The target is an Ig-like domain of Protogenin A from zebrafish (Danio rerio). The site is a patch of strands and adjoining loops, and the binder is a nanobody (VHH).

Target sequence: STFTQQPASIIVMEGSVARFTCKITATPPPIITWEFNRVTLPLATERITVLPSGVLQIQGVEQRDAGSYRCVAANIVSRRRSTEATLT

Starting nanobody: QVQLVESGGGLVQAGGSLRLSCAASGSISNIYMMGWYRQAPGKQRELVAAIARNGATVYGDFVKGRFTISRGNAKNTVYLQMNSLSVEDTAVYYCAALAQISTGIIDTYWGQGTQVTVSS

The two are predicted to dock like this:
Amino acid sequence: STFTQQPASIIVMEGSVARFTCKITATPPPIITWEFNRVTLPLATERITVLPSGVLQIQGVEQRDAGSYRCVAANIVSRRRSTEATLT
Amino acid sequence: QVQLVESGGGLVQAGGSLRLSCAASGSISNIYMMGWYRQAPGKQRELVAAIARNGATVYGDFVKGRFTISRGNAKNTVYLQMNSLSVEDTAVYYCAALAQISTGIIDTYWGQGTQVTVSS
């Protein structure tokens, strides 16, 4: 399995929506989760959601959301981490 | 905590069939994948079959259509139907699940394994 799309660094205004995308080819398709500064994010909170497509969506971006993000693709035997992308 | 319990292993003659079962229990919010891996003496553990929540399946190359993975009516149970067994299939077969527990943690959980022995 390999990532076909790595997340890209983004610059967003406070209060707006930020989205990070990654894609990987694997069979069966892996689940996608995300890490913020190398700490696993929950799949959903009030402002932060991992959509069914695997997209990380951050609504109402705050200064505390700035940092490093990477996706984690997991199936039973493997976990693959993307390159890191920054939110500024 | 998640527990996986395998059953159905045993001794069978070459050409025969066995059906393995695995049930997951515990404080499970979601099971994303379940599958079977095997390990023969002196070899690395290898994928036999896996099935995703959406029903997609994958098989190890050595399976060659002989084995079929399926889910039970309860989404926490999987079966492995093994046909046309040969001595090369002798191994410990492990059930595994990629699951989310009630606290939100997603991890891989493994059973203790069930022995399959194929005699010539």

Residues are numbered sequentially along each chain, not by an antibody scheme. At the start, the nanobody covers target Pro28, Pro30, Ile31, Leu43, the stretch from Ala74 to Val77, and Arg79. Each variant is made from, and compared with, the best design so far, called the template. All structures and binding effects described here are computed, not measured.

What does T108D do in CDR3, where binder Thr108 rests on target Ile76 and hydrogen-bonds to its backbone?

Prediction: The variant is inferior by the score, and its position on the target is uncertain. Aspartate lacks threonine's hydroxyl donor and methyl group, so it probably suits neither the backbone nor the side chain of Ile76.

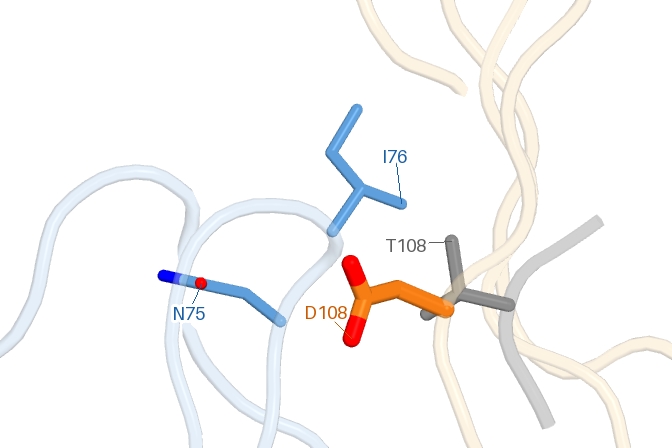
T108D beside target Asn75 and Ile76, with the old side chain gray, the new one orange and target residues blue. Each close-up shows one of several predicted models, with close polar atoms joined by dashes; the text follows the consensus of the predictions, so the two can differ.

Binder Ile106, in CDR3, lies against target Ile31 and Leu43, and its backbone hydrogen-bonds to Arg79. How does I106K fare?

Prediction: Computed affinity falls, and no reliable pose emerges. Lysine likely pays for bringing a charge among hydrophobic side chains and near a positive arginine.

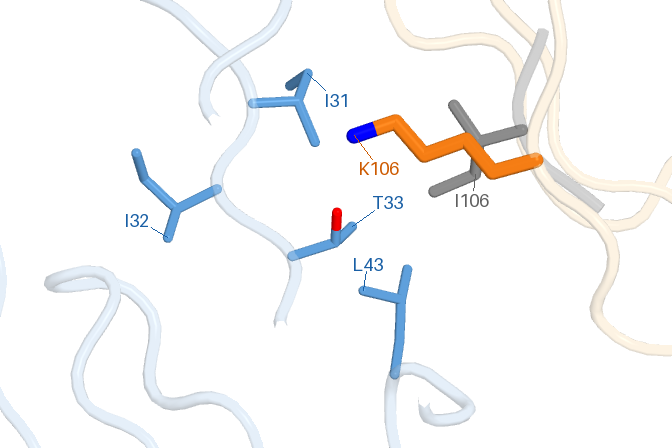
I106K with target Ile31, Thr33 and Leu43.

In CDR3, binder Ala96 grazes target Ile76 and binder Asp107 grazes target Arg79. What follows from A96M/D107K?

Prediction: The pair is inferior by the score and cannot be placed with confidence. Methionine may crowd Ile76, or lysine may repel Arg79, but the effects cannot be separated.

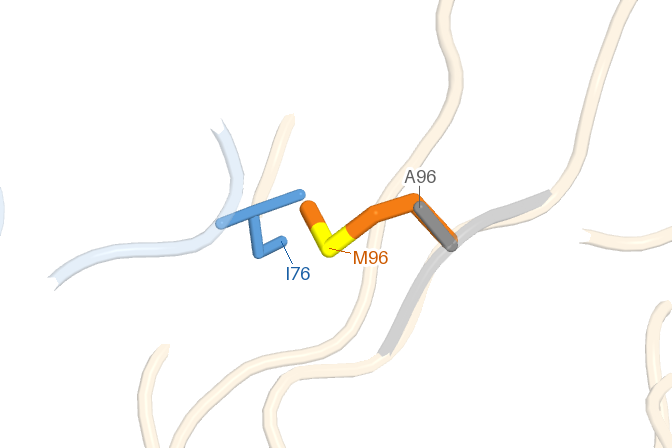
A96M near target Ile76, overlaid on the template's pose.

What about A96V alone, a smaller addition at that same light contact with target Ile76?

Prediction: The score is about level, and the template stays. The pose is uncertain, so it is unclear whether valine's extra methyl groups reach the target.

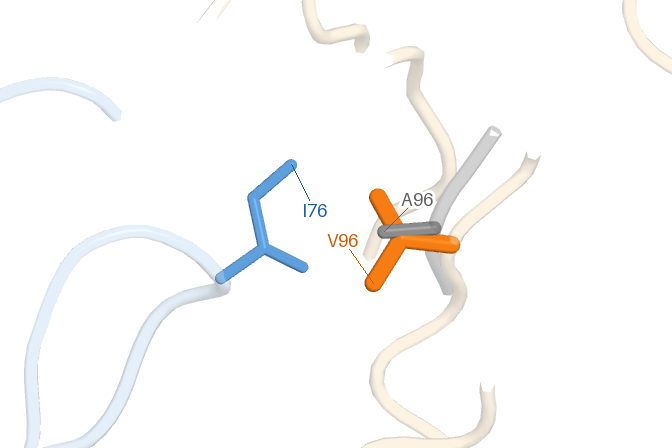
A96V beside target Ile76.

Binder Met34, in CDR1, also just brushes target Ile76. Does M34L matter?

Prediction: Modelled affinity is essentially unchanged, and methionine stays. Leucine makes the same faint contact, suggesting that either hydrophobic residue will serve.

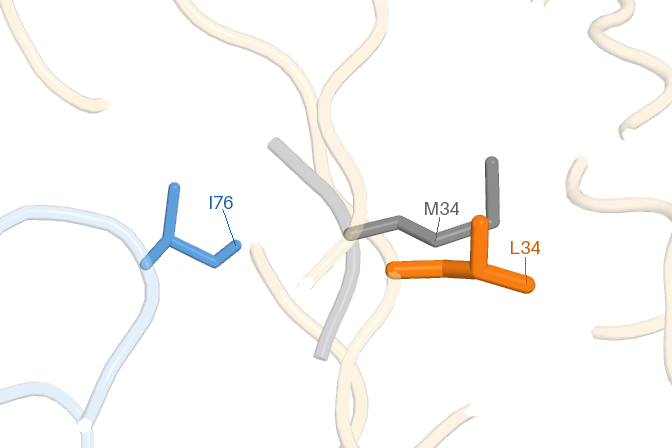
M34L with target Ile76.

Next along CDR1, binder Gly35 scarcely meets target Ile76. What is the effect of G35V?

Prediction: Expected affinity falls, with no dependable pose. Glycine may leave room for the target loop or for neighboring binder residues, room that a branched side chain would take away.

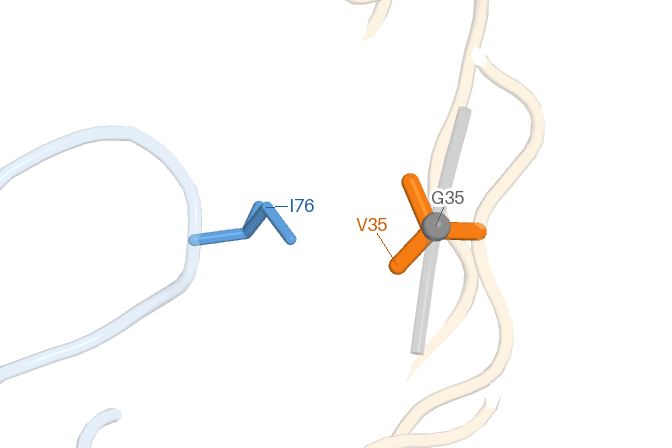
G35V near target Ile76.

Binder Leu98, in CDR3, sits against target Ile31, Ala74 and Asn75. How does L98V compare?

Prediction: It is inferior by the score, and its placement is unresolved. Valine is still hydrophobic but one carbon shorter, and may be unable to span these strand residues.

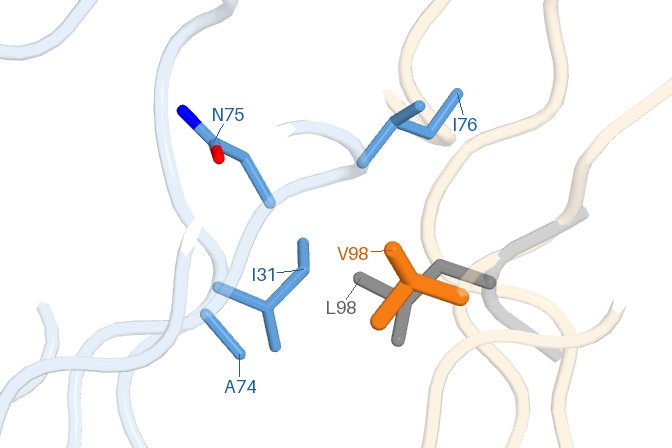
L98V among target Ile31, Ala74, Asn75 and Ile76.

Binder Ala50 in CDR2 has a marginal contact with target Ile76, as does binder Gln100 in CDR3 with target Leu43. What does A50Y/Q100P do?

Prediction: Computed affinity falls, and the complex is poorly defined. Tyrosine could be too bulky beside Ile76, or proline could distort CDR3; either or both may be responsible.

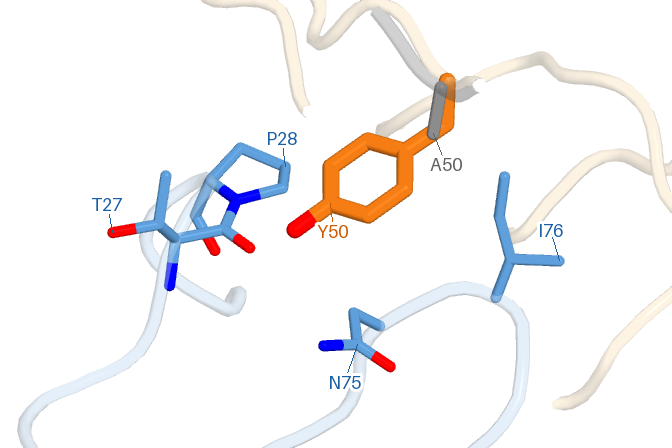
A50Y overlaid on the template's pose, with target Thr27, Pro28, Asn75 and Ile76.

What if binder Gln100, at the fringe of target Leu43, takes the single change Q100L?

Prediction: Modelled affinity rises, and this variant becomes the template. Leu100 packs against target Leu43, plausibly because a nonpolar side chain covers it better than an amide does. Elsewhere in CDR3, Gly104 gains a backbone-to-backbone hydrogen bond with target Leu43, Ile105 meets target Pro42, and Ile106 trades target Ile31 for Thr33.

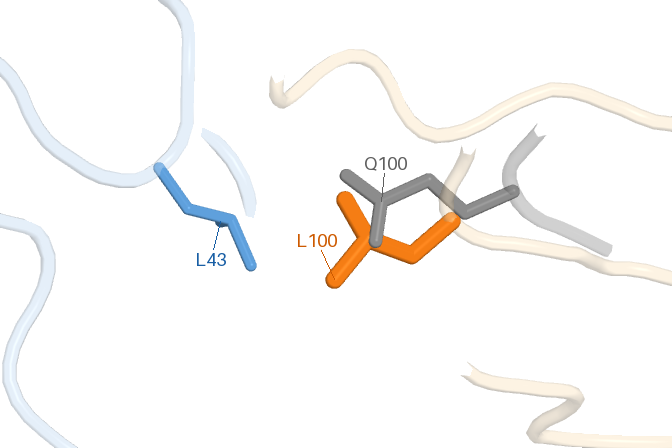
Q100L beside target Leu43.

With binder Gly104 now bonded to the backbone of target Leu43, how does G104L fare?

Prediction: The variant is inferior by the score and has no trustworthy pose. Where two backbones approach this closely, there is probably little space for leucine.

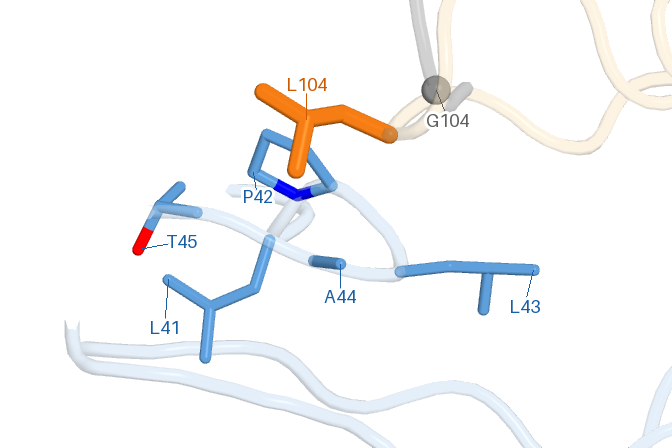
G104L overlaid on the template's pose, with target Leu41 through Thr45.

Binder Ile101, in CDR3, makes no consistent contact with the target. What comes of I101Y?

Prediction: The variant is superior by the score and becomes the template, retaining Q100L. Tyr101 only skims target Leu43, but the pose shifts. Binder Leu47, Ala96 and Leu100 gain packing on target Pro28, Ile76 and Ile31, respectively. Binder Met33 leaves target Asn75, and the recently gained contacts of binder Gly104 and Ile105 are lost. The benefit therefore seems indirect, perhaps arising from how CDR3 is seated.

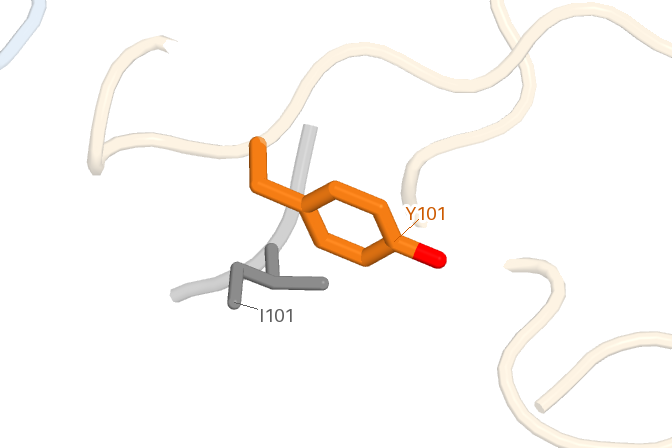
I101Y, with no target residue close enough to be drawn.

Binder Leu98 now contacts target Ile31, Asn75 and Ile76. Binder Ile106 contacts target Ile31, Thr33, Ala74 and Arg79, keeping its backbone bond to that arginine. What does L98M/I106P do?

Prediction: Expected affinity falls steeply, leaving no reliable pose. Proline constrains the backbone and has no amide hydrogen, which could disrupt the bond to Arg79. Flexible methionine may also fit less well than leucine, so neither can be singled out.

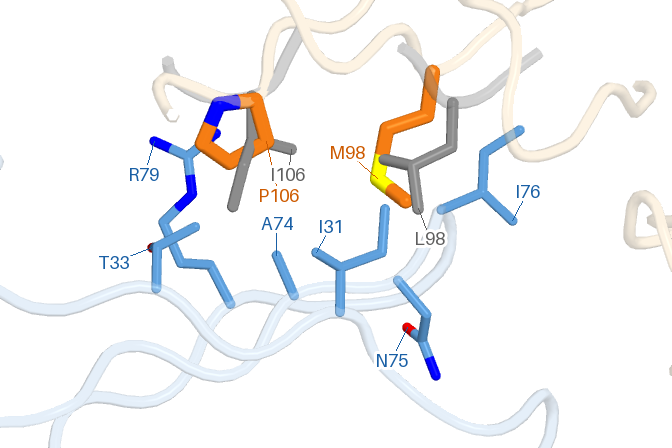
L98M/I106P with target Ile31, Thr33, Ala74 through Ile76, and Arg79.

Binder Leu100 bridges target Ile31 and Leu43. How does L100T compare?

Prediction: It is far inferior by the score. Thr100 keeps the contact with Ile31 but loses Leu43. Taken with the glutamine comparison, this suggests that the position needs both reach and hydrophobic character.

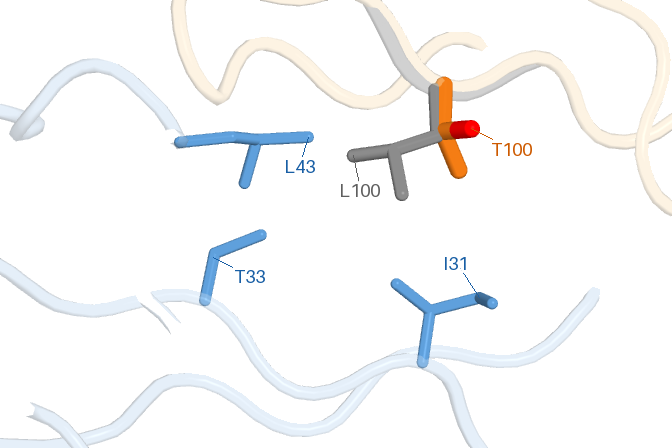
L100T with target Ile31, Thr33 and Leu43.

Binder Leu98 lies on target Ile31, Asn75 and Ile76, while binder Gly104 now skirts target Thr33 and Thr40 through Leu43. What follows from L98W/G104L?

Prediction: Computed affinity falls sharply, and no pose is convincing. Both changes add bulk where space is probably limited. G104L was unfavorable alone on an earlier template, but tryptophan's share of the loss is unknown.

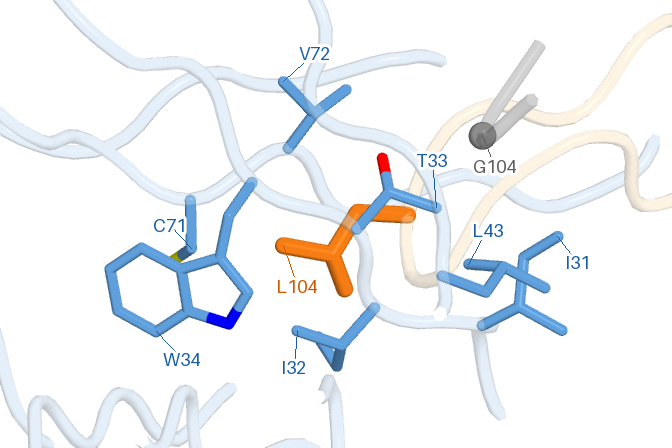
G104L overlaid on the template's pose, with target Ile31 through Trp34, Leu43, Cys71 and Val72.

Binder Val58, in CDR2, leans on target Pro28. What is the effect of V58D?

Prediction: The variant roughly ties with the template and is not carried forward. Asp58 touches target Thr27 and Pro28, and binder Thr108 gains hydrogen bonds to target Arg79 and the Ile76 backbone. Position 58 may be exposed enough to tolerate a charge, and extra contacts need not raise predicted affinity.

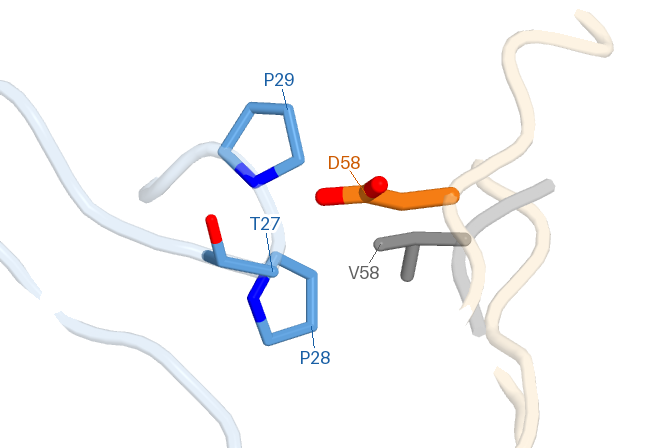
V58D beside target Thr27, Pro28 and Pro29.

What happens with L98D, which puts aspartate where binder leucine meets target Ile31, Asn75 and Ile76?

Prediction: Modelled affinity falls a long way. Asp98 touches Ile76 and hydrogen-bonds to its backbone, but gives up Ile31 and Asn75. Binder Tyr37 also bonds to that backbone, and binder Val58 reaches target Thr27. However, binder Ile106 loses target Ile31, and binder Thr108 and Trp110 lose their packing on Ile76. The new bonds apparently cannot repay the lost packing and the cost of burying a charge.

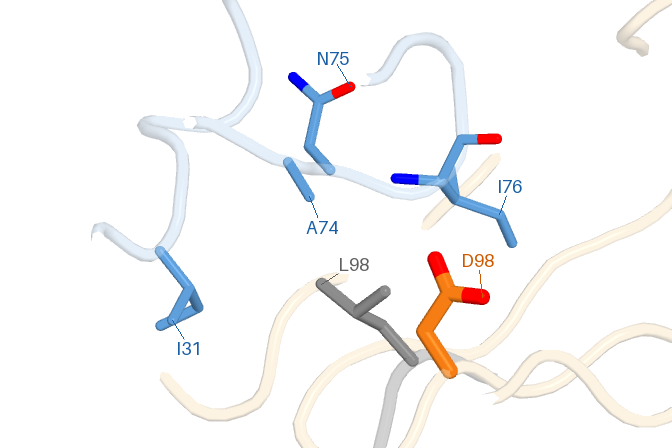
L98D among target Ile31, Ala74, Asn75 and Ile76.

Binder Met33 in CDR1 rests on target Pro28, and binder Ala97 in CDR3 hardly reaches target Ile76. How does M33D/A97L fare?

Prediction: The pair is superior by the score and joins the template. Asp33 keeps Pro28, packs against Ile76 and hydrogen-bonds to its backbone, while Leu97 remains peripheral. Framework Tyr37 exchanges its packing on target Ile76 and Val77 for a bond to the Ile76 backbone. Binder Val58 gains target Thr27, and binder Leu47 loses target Pro28. Satisfying the loop's backbone while keeping Leu98 may explain the gain, although Leu97 could also help by supporting the nanobody's own structure.

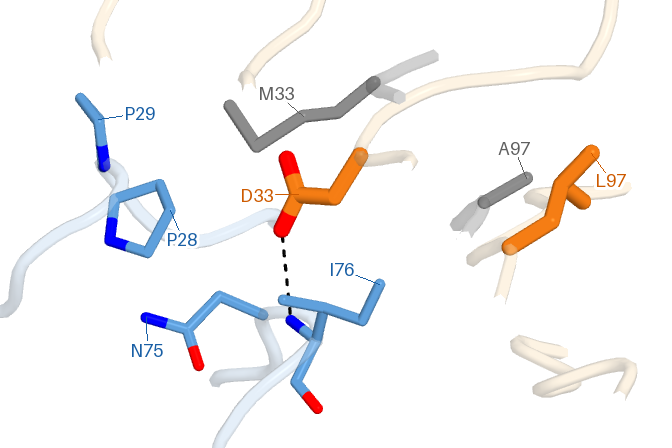
M33D/A97L with target Pro28, Pro29, Asn75 and Ile76.

What does D33Q/L97I do, given that binder Asp33 holds target Pro28 and Ile76 while binder Leu97 only brushes Ile76?

Prediction: Expected affinity falls. Gln33 touches only Pro28, and Ile97 stays marginal. The bonds from binder positions 33 and 37 to the Ile76 backbone disappear, and binder Tyr37, Leu47 and Val58 return to their earlier packing. This fits a role for the short carboxylate, though again two positions change together.

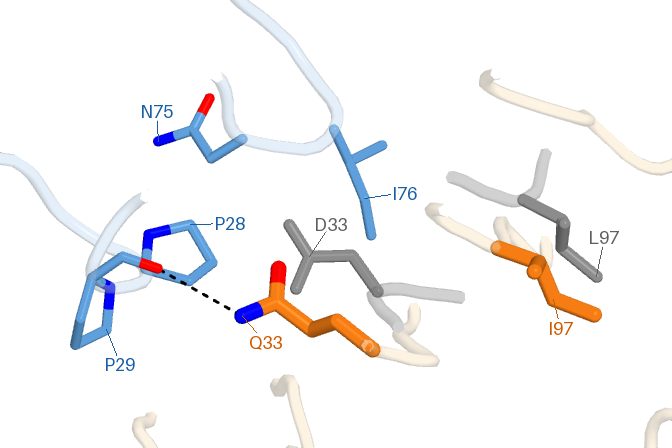
D33Q/L97I with target Pro28, Pro29, Asn75 and Ile76.

Binder Thr103, in CDR3, passes lightly along target Thr40 through Leu43. Does T103S matter?

Prediction: The score hardly moves, and threonine stays. Serine makes the same glancing contacts, so the methyl group seems to contribute little.

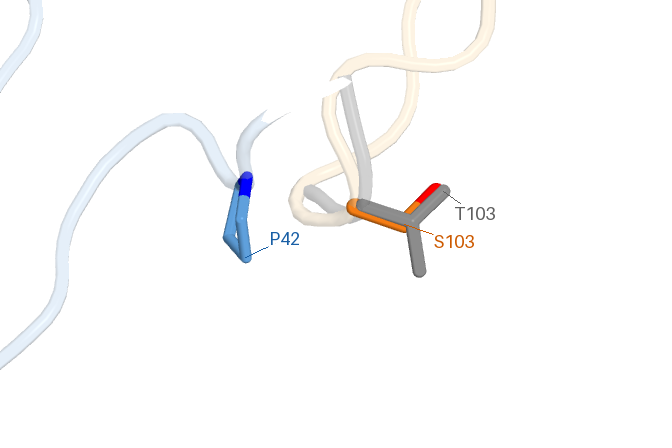
T103S near target Pro42.

The best design overall carries M33D/A97L/Q100L/I101Y. It is far superior to the start by the score, and its interface is predicted with confidence.

Final nanobody: QVQLVESGGGLVQAGGSLRLSCAASGSISNIYDMGWYRQAPGKQRELVAAIARNGATVYGDFVKGRFTISRGNAKNTVYLQMNSLSVEDTAVYYCALLALYSTGIIDTYWGQGTQVTVSS

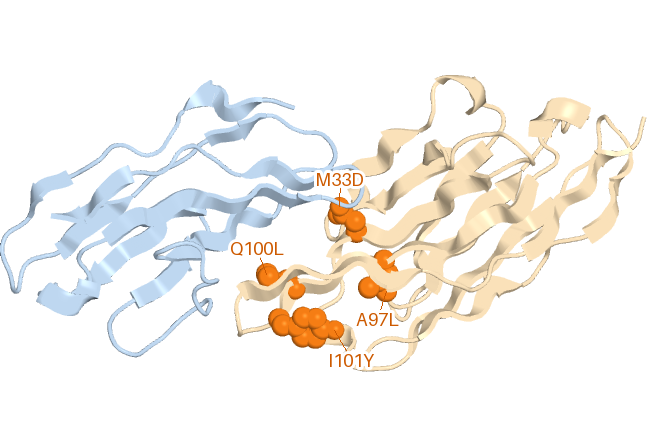
The whole final complex, with the target pale blue, the binder pale orange and the side chains of M33D/A97L/Q100L/I101Y as orange spheres.

Against this target, the predictions favor a CDR3 with three medium-sized, branched hydrophobic side chains. Binder Leu98 covers target Ile31 and Asn75, Leu100 bridges target Ile31 and Leu43, and Ile106 lies on target Thr33, Ala74 and Arg79. Around them, binder Tyr32 rests on target Ile31, Ala96 on target Ile76, and Val58 on target Thr27 and Pro28. Tyrosine is preferred to isoleucine at binder position 101, despite little direct contact.

They also favor well-placed hydrogen bonds. Binder Asp33, seen only together with Leu97, joins Tyr37 in bonding to the backbone of target Ile76, while the backbones of binder Ser102 and Ile106 bond to target Leu43 and Arg79, respectively.

In the binder, the predictions argue against charge at 98, 106 or 108, shorter side chains at 98 or 100, and bulk in place of Gly35 or Gly104. Proline at 100 or 106 is suspect, though it appears only in paired changes. Conservative changes at 34, 96 and 103, and aspartate at 58, leave predicted affinity about where it was.